The starting design is a 71-residue minibinder that lays two helices and an acidic loop against a MOSC domain-containing protein from Pseudomonadota. Every structure and binding outcome described here is a computed prediction rather than a measurement.

Target sequence: MVVERLFLSPSRGETQRECRQLELLAGQGVLGDRHFAKANWAGQQLTLVEAEEIERFCAHTGRANDLSLSRRNVVTRGIRLNGLVGRQFRLGGCLLVGVETCEPCRTLGQRLANDALSAPEVVKYWLGRGGLRANVLVSGCLACGDTFTLIEPGEGAA

Starting binder sequence: QSPARRLKRRAIRLLYRFQRLGGAPLDQAIDLYAEFHEGDEDDEDEDDEEVARRFEEFMRQMREAFGDLFQ

Computed backbone of the complex, before any changes:
């Protein structure tokens, strides 16, 4: 249950930038990301996605494995992110809470469609697999290789 | 939440009801959903009025295709 890759988007329309570390600030999100300190709704602070879901999609659609494909901040390995909705968890030096799943969209479908999978089929694939949106409860630093610790109800930062 | 975000949440929750059904109803619902939900990563660019118009069309089409689910 680890952080495998880290990314941020400094501005709108810019390709994601891979990072060795991310700084997370409570209530504000990822320092340097275009959504930092601009959270207009719960779950805009941080996004996570499972490397396994990206890899399975890439294999199914005959494309090179590109872990930045889903445009999420944190690519994880060995954890089922959907189970973290409504739950607190530690990741590296940070405390986070899962807010909701990430939803697929038409643009995702159009961008990732190819001869193997049509745009609607891409949307269908990513239902329930698009990742997790989270809020930052305690500031800290994330690095590749950092591990998850699940918090039992009532044990996290109140 | 922004008005556009709320409508996107309503659309995806409705689509998940069809996910449990599977088959042709799900495939049809996904087609309609994809016409509505154009972009998630670019929330700041979305015009609330445009999203609302697309949501009304999505609901009309879902109601036409699946009847009483929408009342």
């Amino acid at each position: 249950m680890v952080v495998e890759r880290l990314f941020l988007s400094p501005s709108r329309g810019e390709t994601q930038r891979e990072c060795r570390q991310l700084e997370l600030l409570a209530g504000q999100g990822v320092l340097g990301d275009r959504h930092f300190a601009k959270a207009n709704w719960a779950g805009q602070q941080l996004t996570l996605v499972e490397a396994e879901e990206i890899e399975r999609f890439c294999a199914h659609t005959g494309r090179a494995n590109d872990l930045s494909l889903s445009r999420r901040n944190v690519v994880t390995r060995g954890i089922r992110l959907n189970g973290l909705v409504g739950r607190q968890f530690r990741l590296g030096g940070c405390l986070l809470v899962g807010v909701e799943t990430c939803e697929p969209c038409r643009t995702l479908g159009q961008r990732l469609a190819n001869d193997a999978l049509s745009a609607p089929e891409v949307v269908k694939y990513w239902l329930g697999r698009g990742g997790l949106r989270a809020n930052v409860l305690v500031s800290g630093c994330l690095a590749c290789g950092d591990t998850f610790t699940l918090i039992e109800p009532g044990e996290g930062a109140a | 939440q922004s008005p556009a975000r709320r409508l996107k949440r309503r659309a995806i929750r409705l689509l998940y009801r069809f996910q449990r059904l599977g088959g042709a109803p799900l495939d049809q619902a996904i087609d309609l959903y994809a016409e509505f939900h154009e972009g998630d990563e670019d929330d700041e660019d979305e015009d609330d009025e445009e999203v609302a118009r697309r949501f009304e069309e999505f609901m009309r089409q879902m109601r036409e295709a699946f009847g009483d689910l929408f009342q």

On the binder's first helix, R5 and R9 form salt bridges with target E100, I12 rests against target E103, and L15 and Y16 meet target L127. On the second helix, L26 and D27 engage target K124, I30 lies across target P120, V123 and K124, and Y33 reaches target P104 and V123. The loop then runs past target C105, R106 and T107 and brings its acidic side chains to target R12, R34 and R72.

What happens with D40->I, in the binder's loop? The design ranks lower, and D40 stays. The aspartate lies against target C105, whereas the isoleucine leans on target R12. Nearby, binder E38 loses its hydrogen bonding to target T107 and its close fit against target R106. A branched, nonpolar residue here probably shifts the loop away from its neighbouring contacts.

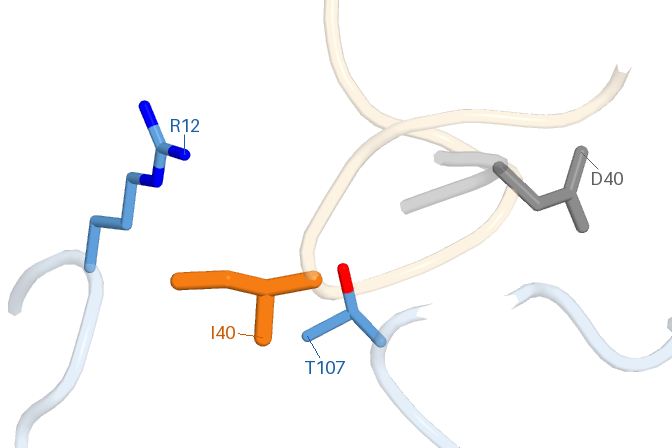
D40->I near target R12 and T107, with the old binder laid onto the new pose, the old side chain gray, the new one orange and target residues blue. These views use one predicted model apiece and draw its polar contacts as dashes; a bond that most other predictions lack is treated as absent in the text.

How does Q19->R + H37->S fare, changing the first helix and the loop together? It ranks higher and becomes the best design so far. Q19 only grazes target L127, while the longer arginine lies against it and hydrogen-bonds to its backbone. S37 keeps the histidine's contact with target C105 and its backbone pairing with target R106, and the small hydroxyl side chain adds a hydrogen bond to that same backbone. Binder Y16 also settles against target E103, though binder E38 loses its backbone pairing with target T107. Either substitution, or both, could account for the gain.

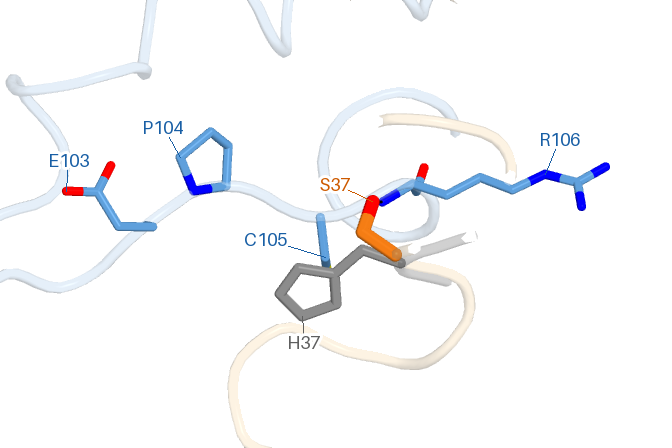
H37->S beside target E103, P104, C105 and R106.

What about Y16->K, on the first helix? The ranking is about the same, so Y16 remains. The tyrosine touches target E103 and L127 and hydrogen-bonds to E103 and the backbone of target G128. Lysine replaces all this with a salt bridge to E103, apparently an even trade.

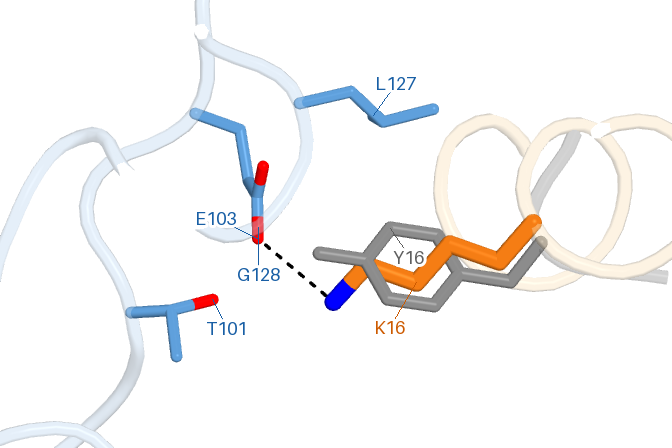
Y16->K with target T101, E103, L127 and G128.

Where does I30->F + E38->D land? Far lower, and neither substitution is kept. On the second helix, phenylalanine holds on to target V123 and K124 but leaves P120 for L127, and binder L15 loses its own contact with L127. In the loop, aspartate preserves the salt bridge to target R106 and lies against that residue. The bulky ring may be crowding a patch that isoleucine fits well, although the paired change leaves the cause uncertain.

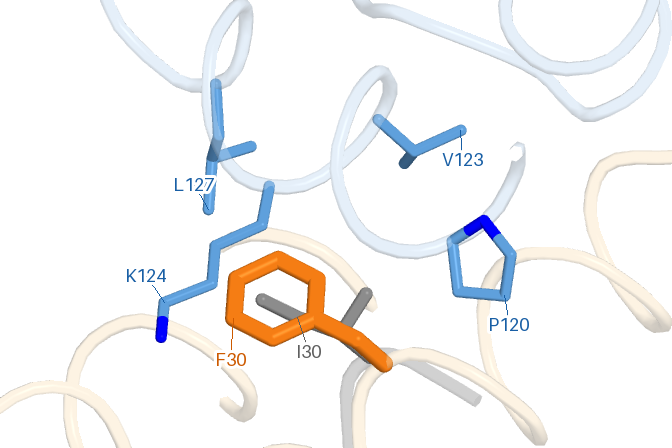
I30->F among target P120, V123, K124 and L127.

What does R19->L do on the first helix? This design ranks far lower, so the arginine stays. Leucine cannot offer a side-chain hydrogen bond to the backbone of target L127, and it finds no lasting contact with the target at all. The salt bridge from binder D42 to target R34 also disappears. Position 19 seems to benefit from a long reach and a hydrogen-bond donor, even beside a nonpolar target residue.

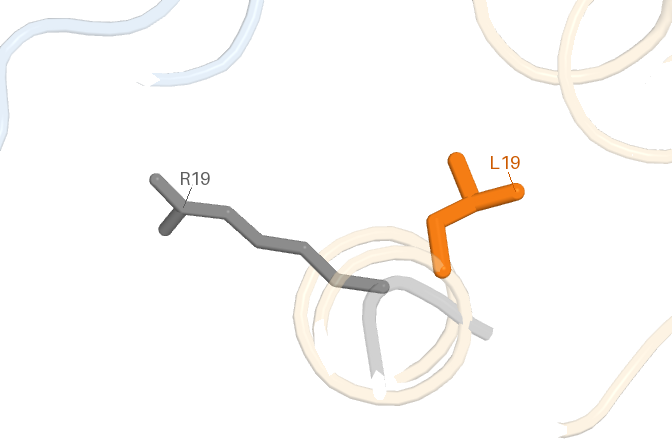
R19->L, with the old binder laid onto the new pose and no target residue close enough to draw.

And L26->F, on the second helix? It ranks higher and is carried forward. Leucine touches only target K124, whereas phenylalanine spans target K124 and L127. Binder R19 no longer lies closely against L127, but the broad ring plausibly more than compensates by covering both that leucine and the hydrocarbon stretch of the lysine.

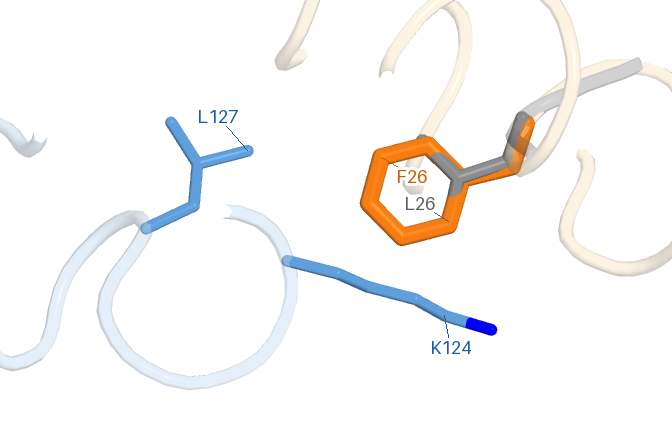
L26->F next to target K124 and L127.

How does the loop take E44->D? The design ranks about level with the best design so far, and E44 is retained. Glutamate brushes target R12 and W41, while the shorter aspartate sits against target H35 and hydrogen-bonds to it. The new bond brings no evident benefit, perhaps because water competes for such polar groups.

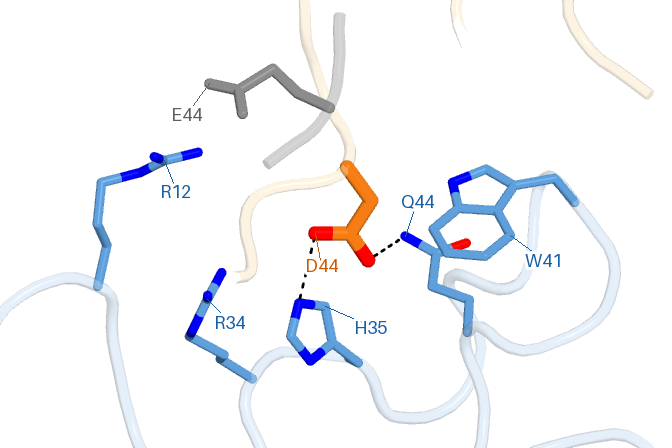
E44->D with target R12, R34, H35, W41 and Q44.

What comes of A34->V, on the second helix? The result ranks higher and is now the best design so far. Alanine scarcely reaches target R106, but valine nestles against target R106, P120 and V123. Its extra methyl groups probably fill spare room next to the patch that binder I30 already covers, extending the nonpolar contact.

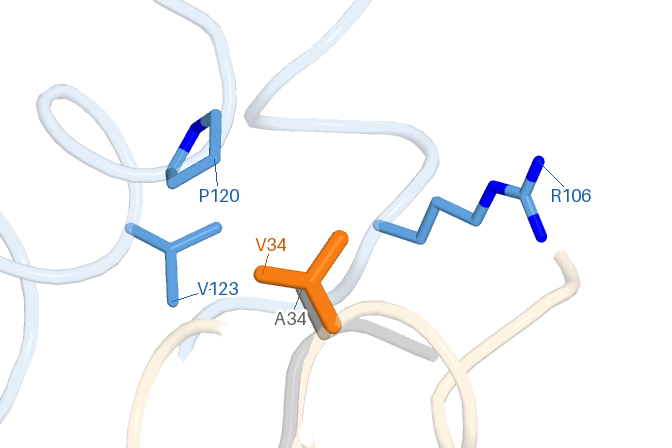
A34->V among target R106, P120 and V123.

What is the effect of E38->A, in the loop? The rank hardly moves, and E38 stays. Alanine still touches target R106 but cannot form the glutamate's salt bridge with it, and binder R5 loses a hydrogen bond to the backbone of target A42. The salt bridge appears to contribute little on balance, as often happens when charged groups must shed water to pair.

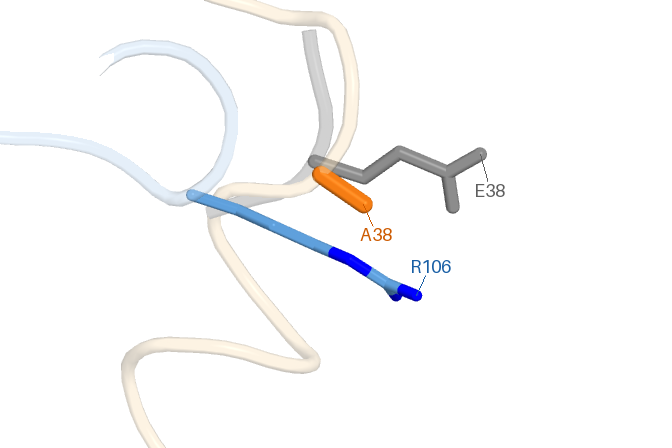
E38->A beside target R106.

How about E35->D, on the second helix? It ranks about the same and is not adopted. Both acids merely skim target R106, which suggests a position at the edge of the interface. Elsewhere, binder R9 fits less closely against target E100 and binder D43 loses a salt bridge to target R12, at no clear cost.

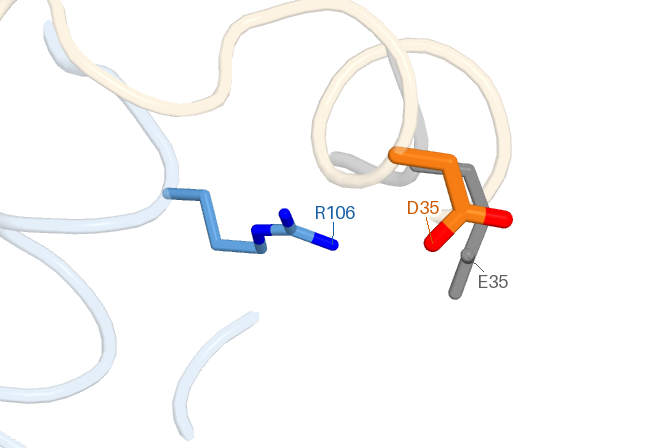
E35->D beside target R106.

What follows from F26->L + E44->R? The design ranks lower, so F26 and E44 remain. Leucine at 26 keeps target K124 but gives up target L127. In the loop, the glutamate's faint contacts with target H35, W41 and Q44 give way to an arginine that grazes target R12. Binder V34 also loses target P120, S37 loses its backbone pairing with target R106, and R9 loosens against target E100. Removing the ring probably undoes its earlier benefit, though a positive charge near a target arginine may contribute.

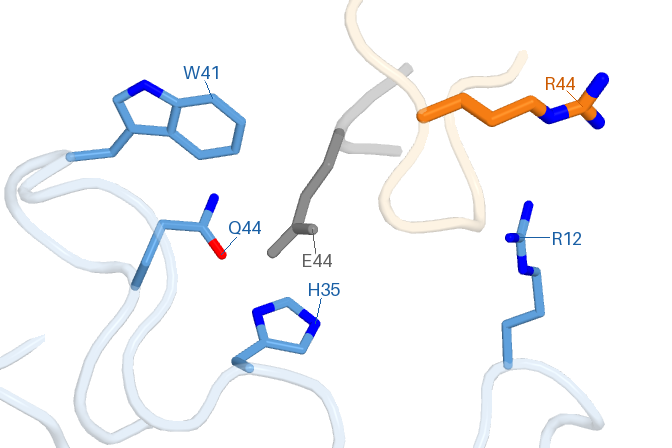
E44->R with target R12, H35, W41 and Q44.

How do Y16->K + E44->D behave together? They leave the ranking essentially unchanged, as each does alone, and neither is kept. Lysine swaps the tyrosine's hydrogen bond to target E103 for a salt bridge and still touches target L127, though not G128. Aspartate turns glancing loop contacts into a hydrogen bond with target Q44. These gains may be offset as binder R5 loses its bond to target A42 and R9 eases off target E100.

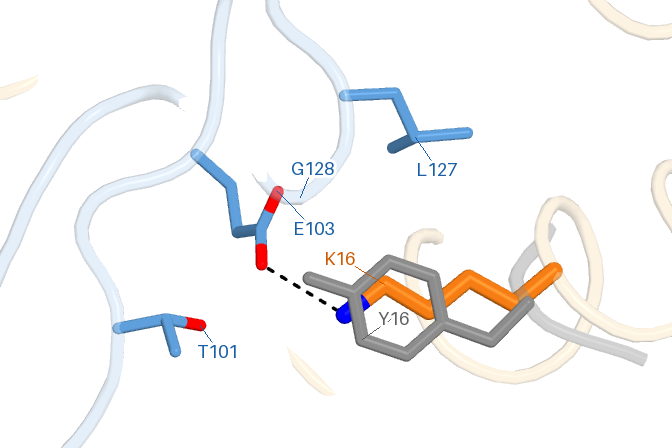
Y16->K near target T101, E103, L127 and G128.

What if two acids turn nonpolar, with D27->L + D45->F? The design ranks far lower and is set aside. On the second helix, leucine exchanges the salt bridge to target K124 for contact with target P120 and E121. In the loop, phenylalanine loses the salt bridge to target R12 and finds no stable partner. Binder R19 also loses its bond to target L127, Y33 its contact with target V123, and V34 its contact with target P120, although D42 gains a salt bridge to target R34. Losing the original charge pairs may unsettle the wider interface, but this design cannot say which matters more.

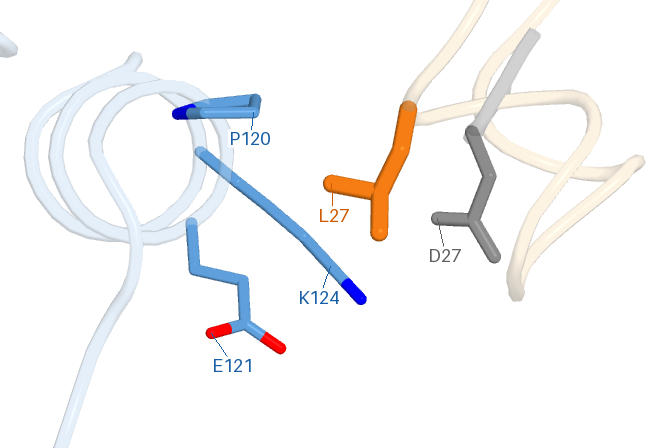
D27->L with target P120, E121 and K124.

Where does E35->L leave the design? At about the same rank, so E35 stays. Like glutamate, leucine makes only passing contact with target R106, and binder R5 loses its bond to target A42. A nonpolar side chain presumably gains little where so little target surface is within reach.

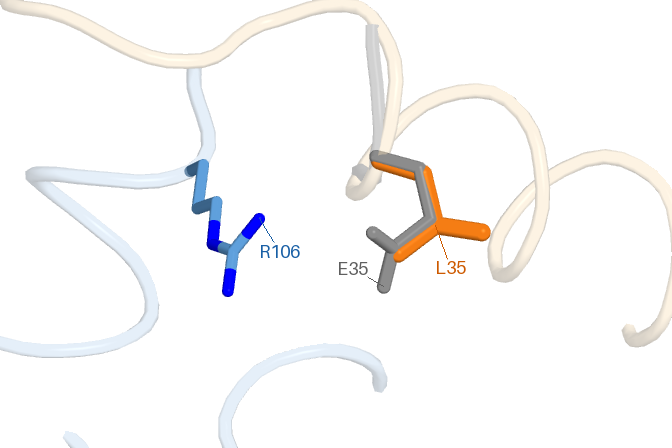
E35->L beside target R106.

What does Y16->K do alone, now that F26 and V34 are in place? Again the design ranks about the same, and tyrosine is retained. Lysine pairs with target E103 and touches target L127, standing in for the ring's hydrogen bond and broader contact. Binder D42 gains a salt bridge to target R34, while E41 loses its bridge to target R72 and R5 its bond to target A42. Either way of engaging E103 seems to serve.

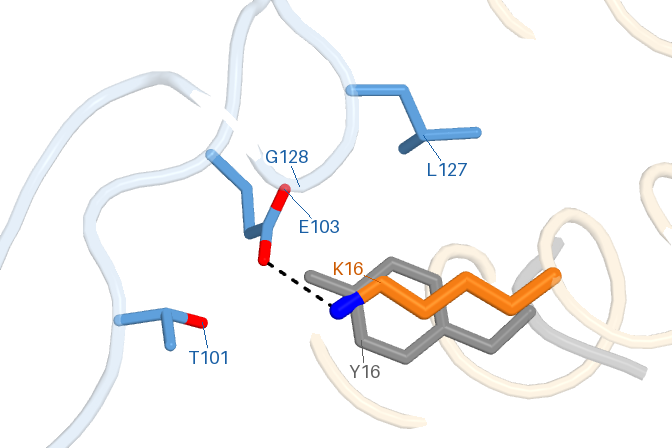
Y16->K alongside target T101, E103, L127 and G128.

And E38->S, in the loop? It ranks neither clearly higher nor lower and is not kept. Serine gives up the salt bridge to target R106 and only brushes R106 and T107. Binder D42 picks up target R34, as D43 lets go of target R12 and R5 of target A42. As with alanine, the charge at position 38 looks dispensable.

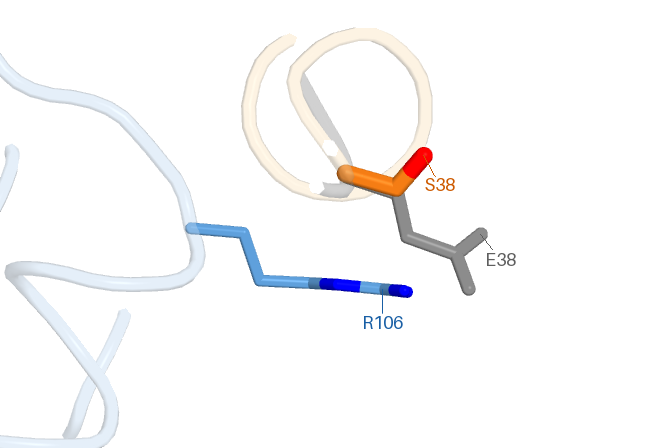
E38->S beside target R106.

What happens when E35->D + E38->A are combined? The ranking holds about steady, and both glutamates stay. Position 35 loses its faint touch on target R106, and position 38 goes from a salt bridge with R106 to slight contact with target R106 and T107. Binder R5 again loses its bond to target A42. This supports the inference that neither glutamate carries much of the interface.

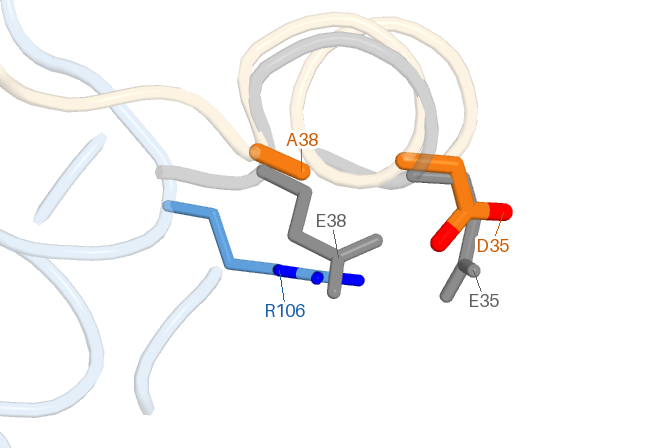
E35->D + E38->A near target R106.

How does D42->E, a longer acid in the loop, compare? It ranks about level, so D42 remains. In the best design so far, the aspartate forms a salt bridge with target R133. Glutamate instead lies against target R71 and pairs with it, while its backbone hydrogen-bonds to target R34 and H35. Binder R5 loses target A42, and R9 loosens against target E100. With several target arginines nearby, one partner may be about as good as another.

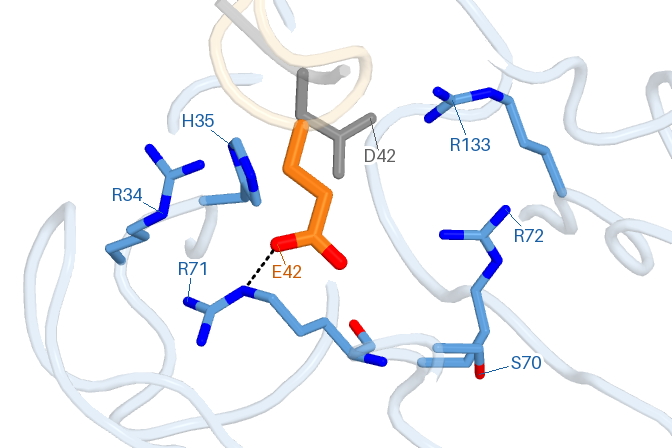
D42->E among target R34, H35, S70, R71, R72 and R133.

What does D27->I do on the second helix? The design ranks lower, and D27 stays. Isoleucine touches target P120 and E121 but forfeits the salt bridge to target K124. Binder I30 gains contact with target L127, while R19 loses its bond to that residue's backbone, R5 loses target A42 and R9 loosens against target E100. The earlier leucine design also lacks the K124 bridge and the R19 bond, suggesting that aspartate helps hold the helices in position.

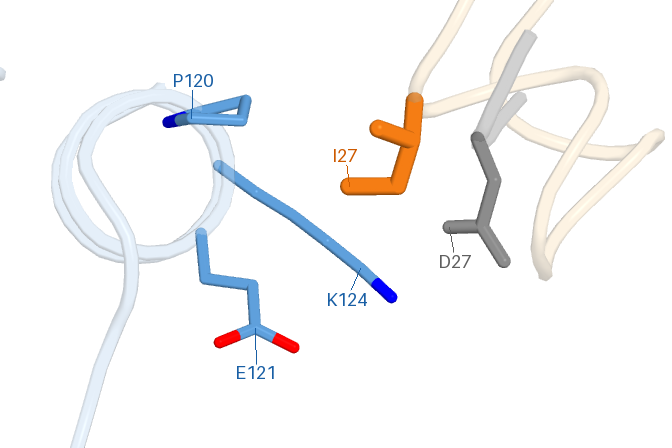
D27->I with target P120, E121 and K124.

The best design overall carries Q19->R + L26->F + A34->V + H37->S. It ranks far higher than the starting design, and its interface is predicted with confidence.

Final binder sequence: QSPARRLKRRAIRLLYRFRRLGGAPFDQAIDLYVEFSEGDEDDEDEDDEEVARRFEEFMRQMREAFGDLFQ

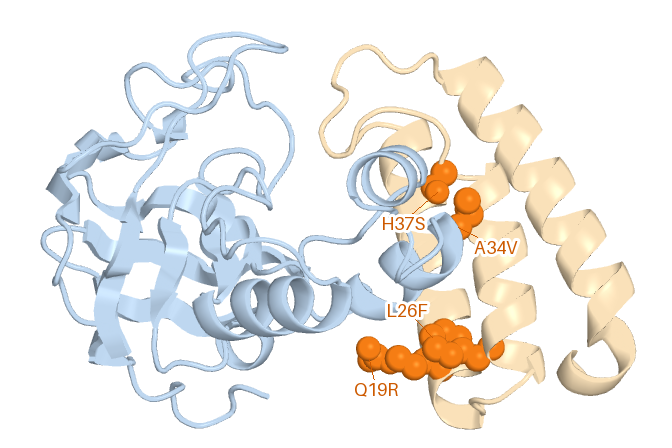
The whole final complex, with the target pale blue, the binder pale orange and the side chains that differ from the start as orange spheres.

What, then, does this target want from a binder? The predictions favor well-fitted nonpolar cover over target P120, V123, K124 and L127, supplied by an aromatic ring at binder position 26, valine at 34 and the original isoleucine at 30. Around that patch they favor specific polar partners: arginine at 19 for the backbone of target L127 and aspartate at 27 for target K124. Serine at 37 bonds to the backbone of target R106, though its benefit is never separated from that of R19. Binder R5, R9, I12, L15 and Y33 also line the modelled interface, but no substitution tests them.

The predictions also favor keeping the loop acidic where it faces the target's arginines, while tolerating lysine at binder position 16, aspartate or leucine at 35, alanine or serine at 38, and either acid at 42 and 44. They argue against the nonpolar replacements tried at 19, 27 and 40. Phenylalanine at 30 or 45 and arginine at 44 are also suspect, though each appears only alongside another substitution. Added nonpolar bulk is predicted to help where it extends an existing nonpolar contact and leaves the surrounding polar anchors in place.